# A helical minibinder against an Apea-like HEPN domain

The surface we are going to look at is mostly helical: a patch of leucine, tryptophan, proline and alanine, bordered by acidic side chains, with an arginine and a tyrosine toward one end. It belongs to an Apea-like HEPN domain-containing protein from Gammaproteobacteria, and a 76-residue minibinder covered it with its first helix. Every structure and binding effect here is a model's presumably reasonable guess, and none was measured.

The target sequence: MTASEWLDRSLNHEDPMDSFSSCWIGFNNLYNNYPSNSERSSIRNFVDANVTEGDAEEIINLHDTEIAYFMSQAVINLRNSERDTQIDINAYNESDSFIAKLKSILMIAYQVRCNLVHGGKSPSRERDVELCRYSWPFVAELVDRYA

The starting binder: KKKKQKLLQEYRSGLYKQYFKIKRLLKSGKNDDDIKEKLNKAISKYKSILKKMIKFLRYVEKNGDDDDTVEKYMKQ

Computed backbone of the complex, before any changes:
């Protein structure tokens, strides 16, 4: 199944967790072409290779509410509670480029995706649903533009 | 006001998904009956969500936007 087909499936899911999960599979197909030591590095390599500053600016400017939500409270790493996305929040706020800002947003979205596998330890199911709803647009835009 | 913001964001997310469906359908470059039907459904859904959002905003303007009021609206 192609990245575009996974994106189109995500549009038909009403459950935000299912929608985000389907869309991420499509995105994974794209960044798998940029292998690295970690998935996080592969995602960053994908962005560096494909995303223009102008595209990143458009995506960021469309989703100020979703970004504000991500930046207001760090997402804890459910596999390692000593870590969270505060480092990504700091990187976003300190960045001077839209590409760097988008990478930070995607690192947060990646943590949301990782946590779905370990949802049984989540402190708030409602928050998990909201995080998926807010993450989907960024992933959808990337699959749509670069698949 | 927490519940107000949550419901508005649910409406906004729904509107964006329909916008995205329309964008995807137009990007295909096809103009067959199947594409036209899917476009009409997405546009109709967009309008439906927008009507719900406007109805909600009018309700909170009239009745207040505290969490108890918003929850009462959601239970209707």
């Amino acid at each position: 199944m192609t990245a575009s087909e996974w994106l189109d499936r995500s549009l038909n899911h009403e459950d935000p967790m299912d929608s985000f999960s389907s869309c991420w599979i499509g995105f994974n197909n794209l960044y798998n072409n940029y292998p690295s030591n970690s998935e996080r590095s592969s995602i960053r390599n994908f962005v560096d290779a494909n995303v223009t500053e102008g595209d990143a600016e458009e995506i960021i400017n469309l989703h100020d509410t979703e970004i504000a939500y991500f930046m207001s409270q760090a997402v804890i790493n459910l596999r390692n509670s000593e870590r969270d996305t505060q480092i990504d929040i700091n990187a976003y706020n300190e960045s001077d480029s839209f590409i760097a800002k988008l990478k930070s947003i995607l690192m947060i979205a990646y943590q949301v995706r990782c946590n779905l596998v370990h949802g049984g330890k989540s402190p708030s199911r409602e928050r998990d649903v909201e995080l998926c709803r807010y993450s989907w647009p960024f992933v959808a835009e990337l699959v749509d533009r670069y698949a | 006001k927490k519940k107000k913001q949550k419901l508005l964001q649910e409406y906004r997310s729904g509107l964006y998904k329909q916008y995205f469906k329309i964008k995807r359908l137009l990007k295909s470059g096809k103009n067959d009956d199947d594409i036209k039907e899917k476009l009409n459904k997405a546009i109709s859904k967009y309008k439906s969500i927008l009507k719900k959002m406007i109805k909600f905003l009018r309700y909170v303007e009239k009745n207040g936007d505290d969490d108890d009021t918003v929850e009462k609206y959601m239970k209707q």

At each step, a script made mutations in the best binder so far, which I'll call the baseline. Mutated residues are always the binder's, and the partners they touch are the target's.

## The middle of the binding helix and its flanks

We began with S13D and Y16I. The binder's S13 rested against target R133, while Y16 lay across H63, W136 and P137 and hydrogen-bonded to E141. Due to these mutations, the predicted interaction was undermined, and the starting design remained the baseline.

D13 gained a salt bridge to R133, but I16 kept only W136 and P137. Perhaps a shorter, branched side chain could not span the surface the ring had covered, though the aspartate may share the blame.

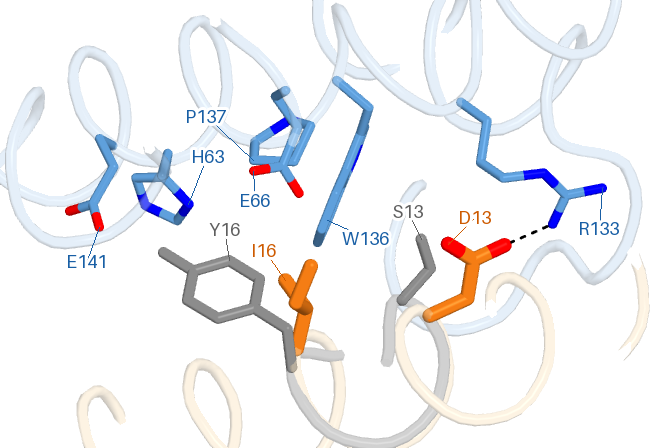
Y16I and S13D, with old side chains in gray, new ones in orange, and target residues including H63, R133 and W136 in blue. Here and below, any dashes link polar atoms that lie close in one sampled model; a bond that most other predictions lack is treated as absent in the text.

Next came F20Y and R24N. F20 sat among the target's L7, L11, W136, A140, E141 and D144, and R24 touched L7 while forming salt bridges with D8 and D144. For this variant, the predicted affinity declined, so it was dropped.

Y20 lost touch with L7 and E141, and N24 managed only a hydrogen bond to D8. Either a poorer fit of the ring or the missing positive charge could explain the decline.

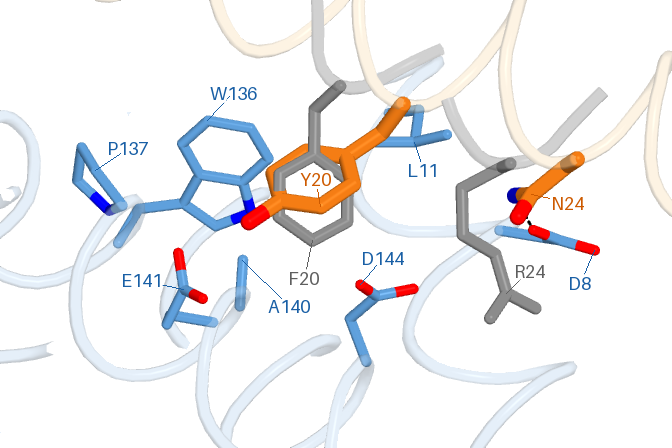
F20Y and R24N beside target D8, L11, W136 and D144.

The following step introduced S13W and K21W, replacing the serine against target R133 and a lysine that touched L11 and hydrogen-bonded to N12. Honestly, in the prediction this mutant looked like a wash, and the baseline stayed.

W13 reached P16, S19 and R133, and W21 lay against D8 and L11. The N12 bond disappeared, as did some polar contacts elsewhere, so gains and losses may have cancelled.

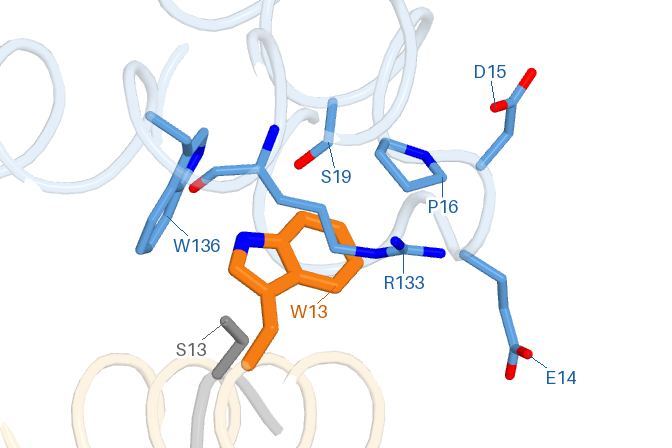
S13W near target P16, S19, R133 and W136.

Then came E10I and K45R. E10 only grazed target R133, and K45, on the binder's second helix, had no lasting contact with the target. Here's what the pair did to this binder: it raised the predicted affinity. Both mutations entered the baseline.

I10 still only grazed R133, and R45 found no steady partner, so the contacts don't explain the gain. Removing a negative charge near a largely acidic surface is one possibility.

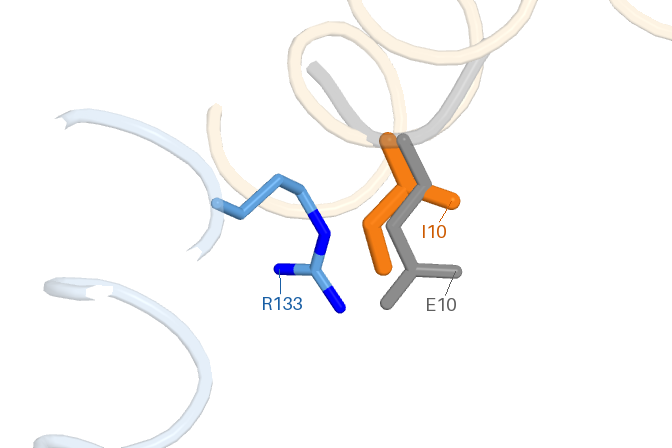
E10I next to target R133.

## The acidic borders and the patch between them

K6A and K23H removed lysines at opposite ends of the site. K6 had formed salt bridges with target E126 and E130, and K23 with D144. Were the binder to take on both, the model suggested, the result would be no real change in binding. Neither was kept.

A6 just brushed E130, and H23 hydrogen-bonded to D144. Exposed salt bridges often contribute little because water competes for the charges, which may have been the case here.

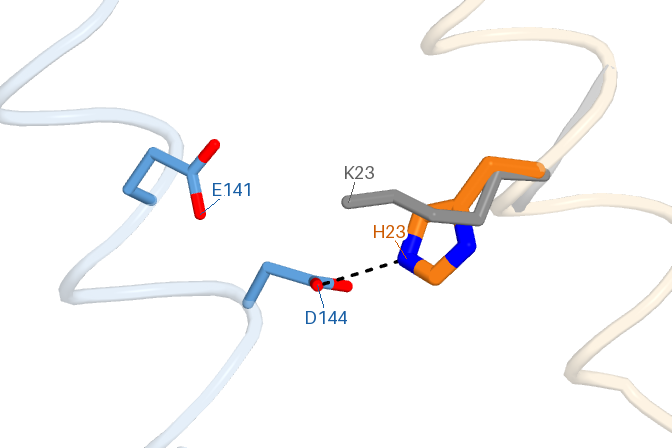
K23H beside target E141 and D144.

The next step paired Q9D with K23L. In this baseline, Q9 leaned on target Y134, and K23 had its bridge to D144. With these mutations, the modelled interaction was essentially undisturbed, and the baseline stood.

D9 stayed against Y134 and added a hydrogen bond to it, while L23 made no steady contact. Again, the lysine at binder position 23 seemed dispensable.

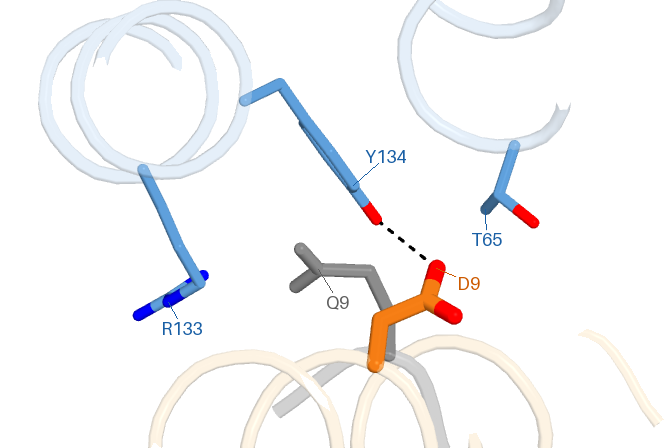
Q9D with target T65, R133 and Y134.

Now consider K6N and F20N. K6 paired with target E126 and E130, and F20 was nestled among L7, L11, W136, A140 and their acidic neighbors. For this variant, the computed affinity declined sharply, and it was discarded.

N20 retained only L11, while N6 hydrogen-bonded to E130 and Y134. Since the binder had tolerated losing K6 earlier, I suspect position 20, where a small polar amide left much of a greasy patch uncovered. That mutation was not tested alone, however.

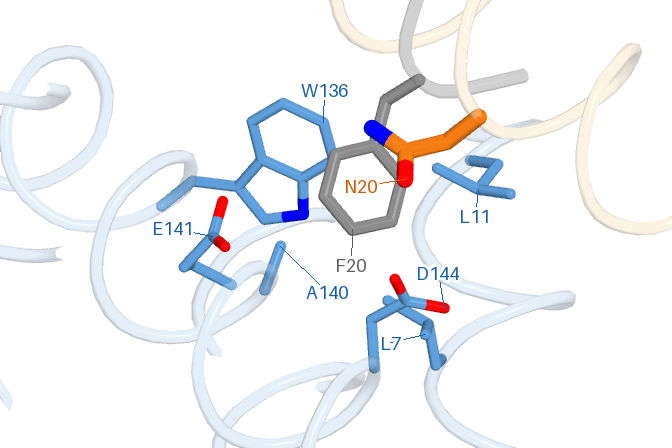
F20N among target L7, L11, W136 and A140.

R24L arrived with K75S. R24 lay along target L7 and L11 and bridged to D8 and D144, whereas K75, on the binder's third helix, had no regular partner. Honestly, the mutant looked like a step backward in predicted binding, and it was set aside.

L24 touched only L7, and S75 made no steady contact. The likely cost was the arginine, which offers both a hydrocarbon stem for the leucines and a charged tip for the aspartates. Leucine supplies just the hydrocarbon.

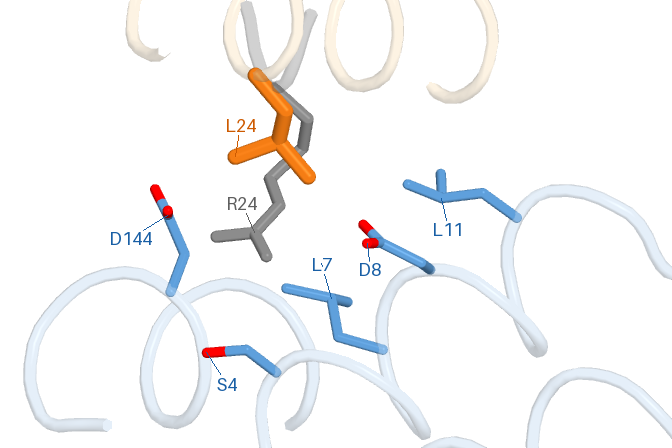
R24L near target L7, D8, L11 and D144.

R24L then appeared with K6D, so the residues replaced were the arginine bridging target D8 and D144 and the lysine bridging E126 and E130. Here's what that did: it lowered the predicted affinity a great deal. The baseline was unchanged.

L24 again kept only L7, and D6 now put a negative charge close to E126 and E130. Since the loss was larger than in the previous step, repulsion probably added to the cost of removing the arginine.

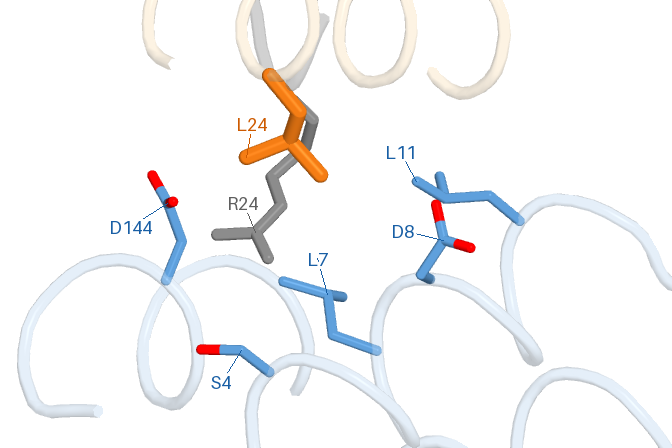
R24L with target S4, L7, D8, L11 and D144.

## Around the target's W136 and out to the edges

Back in the middle of the helix, the mutations were S13V and Y16F. S13 touched target R133, and Y16 contacted H63 and W136, with a hydrogen bond to E141. Were the binder to take on this pair, the predicted result would be an improvement in binding, and so both joined the baseline.

V13 reached W136 as well as R133. F16 gave up the hydrogen bond but covered H63, W136 and P137. Unlike the earlier aspartate and isoleucine, this pair added nonpolar surface at 13 while preserving the ring at 16. That plausibly suited the patch, although we cannot divide the credit.

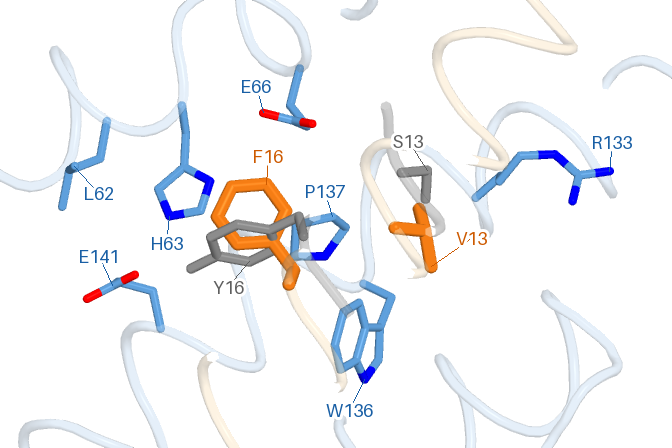
Y16F and S13V against target H63, R133, W136 and P137.

On that baseline came K27R and R45K. K27 formed a salt bridge with target D144 and hydrogen-bonded to its backbone, while R45 had no steady partner. Under these mutations, the predicted interaction was largely undisturbed, and they were not adopted.

R27 preserved the salt bridge without the backbone bond, and K45 remained unengaged. Either positive side chain seemed adequate at this edge.

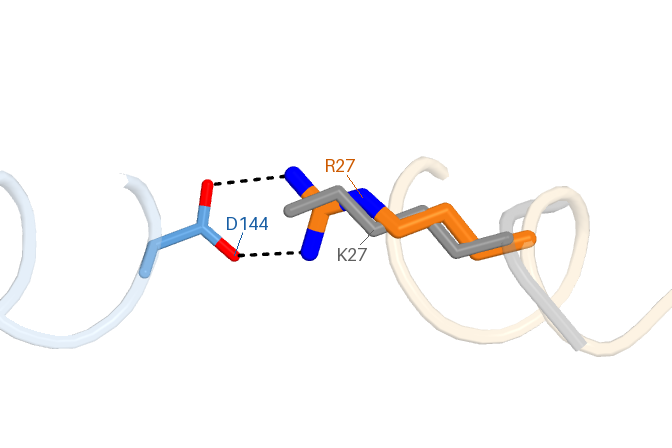
K27R beside target D144.

R45K was also tried with K6Q. By now K6 rested against target E130, close to the like charge of R133, and R45 was still outside the interface. For this variant, the expected affinity held steady, as did the baseline.

Q6 stayed against E130 and hydrogen-bonded to it, apparently a fair substitute. Restoring K45 had now twice brought no evident cost, which hints that E10I mattered more in the earlier gain, without isolating it.

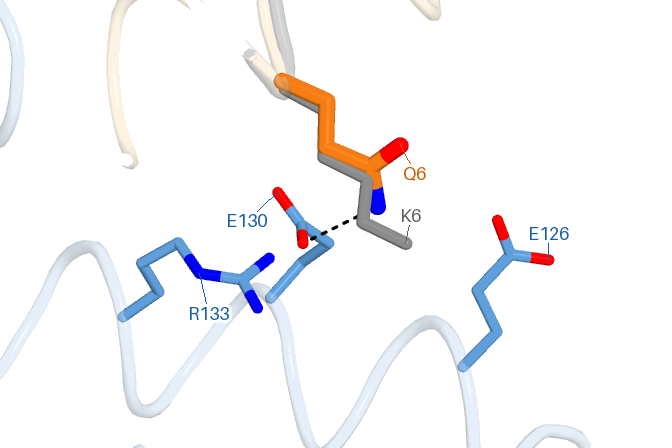
K6Q near target E126, E130 and R133.

Another step combined K6Q with Y46F, changing the same lysine beside target E130 and a second-helix tyrosine with no lasting target contact. Honestly, the modelled mutant looked like a wash, and it was not carried forward.

Q6 touched E130, this time without the hydrogen bond, and F46 found no partner. A neutral residue again appeared acceptable at binder position 6.

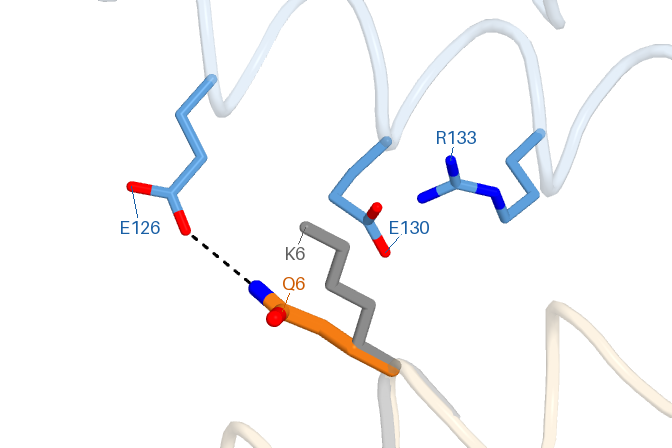
K6Q and the target's E126, E130 and R133.

Then we had K21M and K27Y. K21 touched target L11 and hydrogen-bonded to N12, and K27 held on to D144. Here's what these mutations did: they kept the predicted affinity about the same, leaving the baseline in place.

M21 maintained the L11 contact, while Y27 only skimmed D144. The polar contacts of these lysines were probably minor contributors.

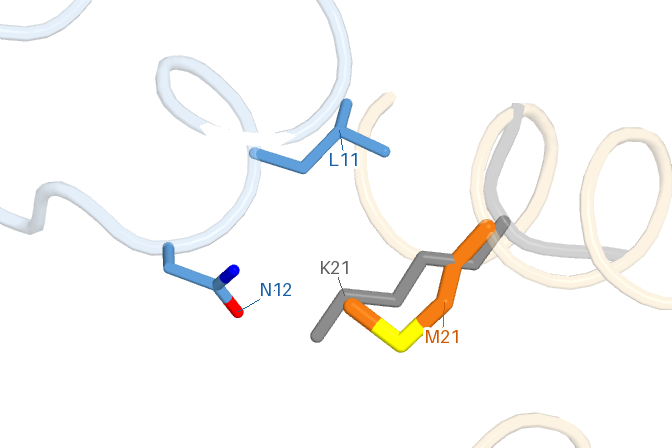
K21M beside target L11 and N12.

## The target's E66 flank and H13 loop

Q9V and R12K came next. Q9 lay against target R133 and Y134 and hydrogen-bonded to E66 and the R133 backbone. The binder's R12 ran along T65 and E66, with a salt bridge to E66 and a hydrogen bond to the L62 backbone. Were the binder to take on both mutations, the computed result would be a large loss of binding. They were rejected.

V9 retained only Y134, and K12 scarcely reached T65. Valine's side chain cannot hydrogen-bond, and lysine keeps arginine's charge but lacks its broad, flat array of donors. Dismantling this polar network probably caused the loss, though either mutation could have dominated.

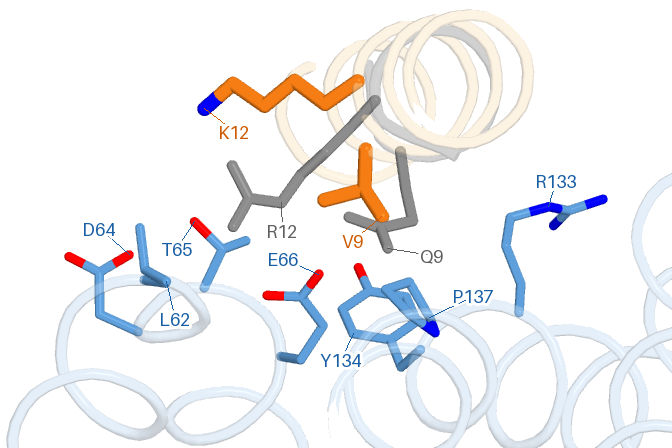
R12K and Q9V with target L62, T65, E66, R133 and Y134.

We turn to K17Q and F20Y. K17 lay against target L11 and W136 and hydrogen-bonded to S19 and the H13 backbone, while F20 contacted L11, W136, A140, E141 and D144. For this variant, the predicted affinity declined, and the baseline was retained.

Q17 kept H13 and W136 but lost L11 and S19. Y20 held most of the ring's contacts and hydrogen-bonded to E141. Glutamine may have been too short, or the added hydroxyl unwelcome. Both variants carrying Y20 fared worse, but each had another mutation too.

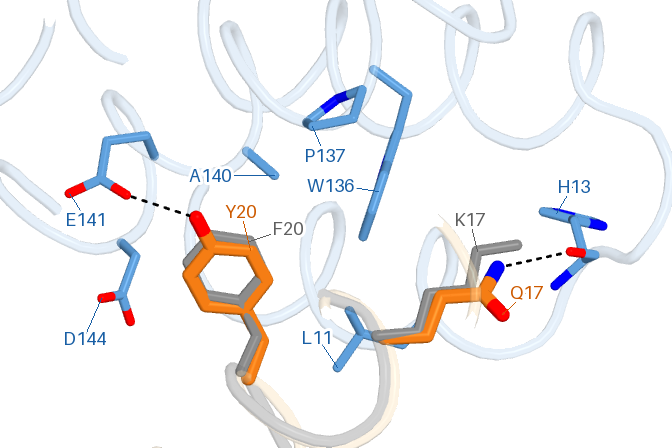
F20Y and K17Q near target L11, H13, W136 and E141.

## The interface as a whole

The best design carried E10I, S13V, Y16F and K45R. It was predicted to bind far better than the start, and its interface was modelled with confidence.

Its sequence: KKKKQKLLQIYRVGLFKQYFKIKRLLKSGKNDDDIKEKLNKAISRYKSILKKMIKFLRYVEKNGDDDDTVEKYMKQ

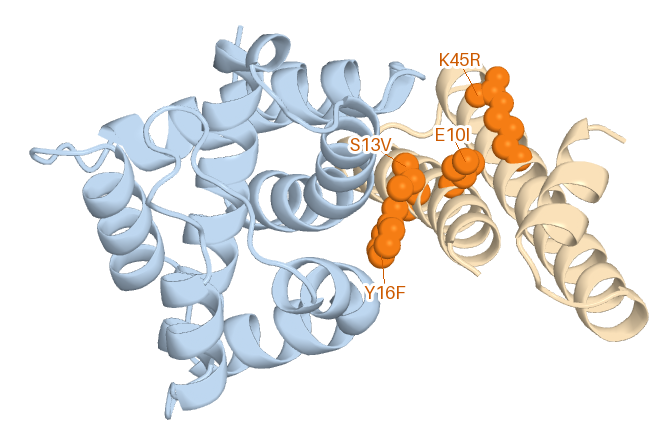
The whole final complex, with the target in pale blue, the binder in pale orange, and side chains that differ from the start as orange spheres.

So what does this target want? The predictions favored a helix with a nonpolar center: phenylalanine at binder position 20 over target L11, W136 and A140, another at 16 over H63, W136 and P137, and valine at 13 beside W136. Isoleucine at 10 belonged to a favored pair, for less certain reasons.

Around that center, they favored long polar side chains on the binder: Q9 and R12 toward target E66, K17 toward S19 and the H13 backbone, and R24 between D8 and D144. Binder positions 6, 21, 23 and 27 were more forgiving, and each accepted a neutral residue.

Because the mutations came in pairs, the cautions for individual positions are inferences. The predictions argued against losing the ring at 16 or 20, making 20 more polar, replacing the arginine at 24 with a shorter neutral residue, disrupting the network at 9 and 12, and placing an acid at 6 beside the target's E126 and E130.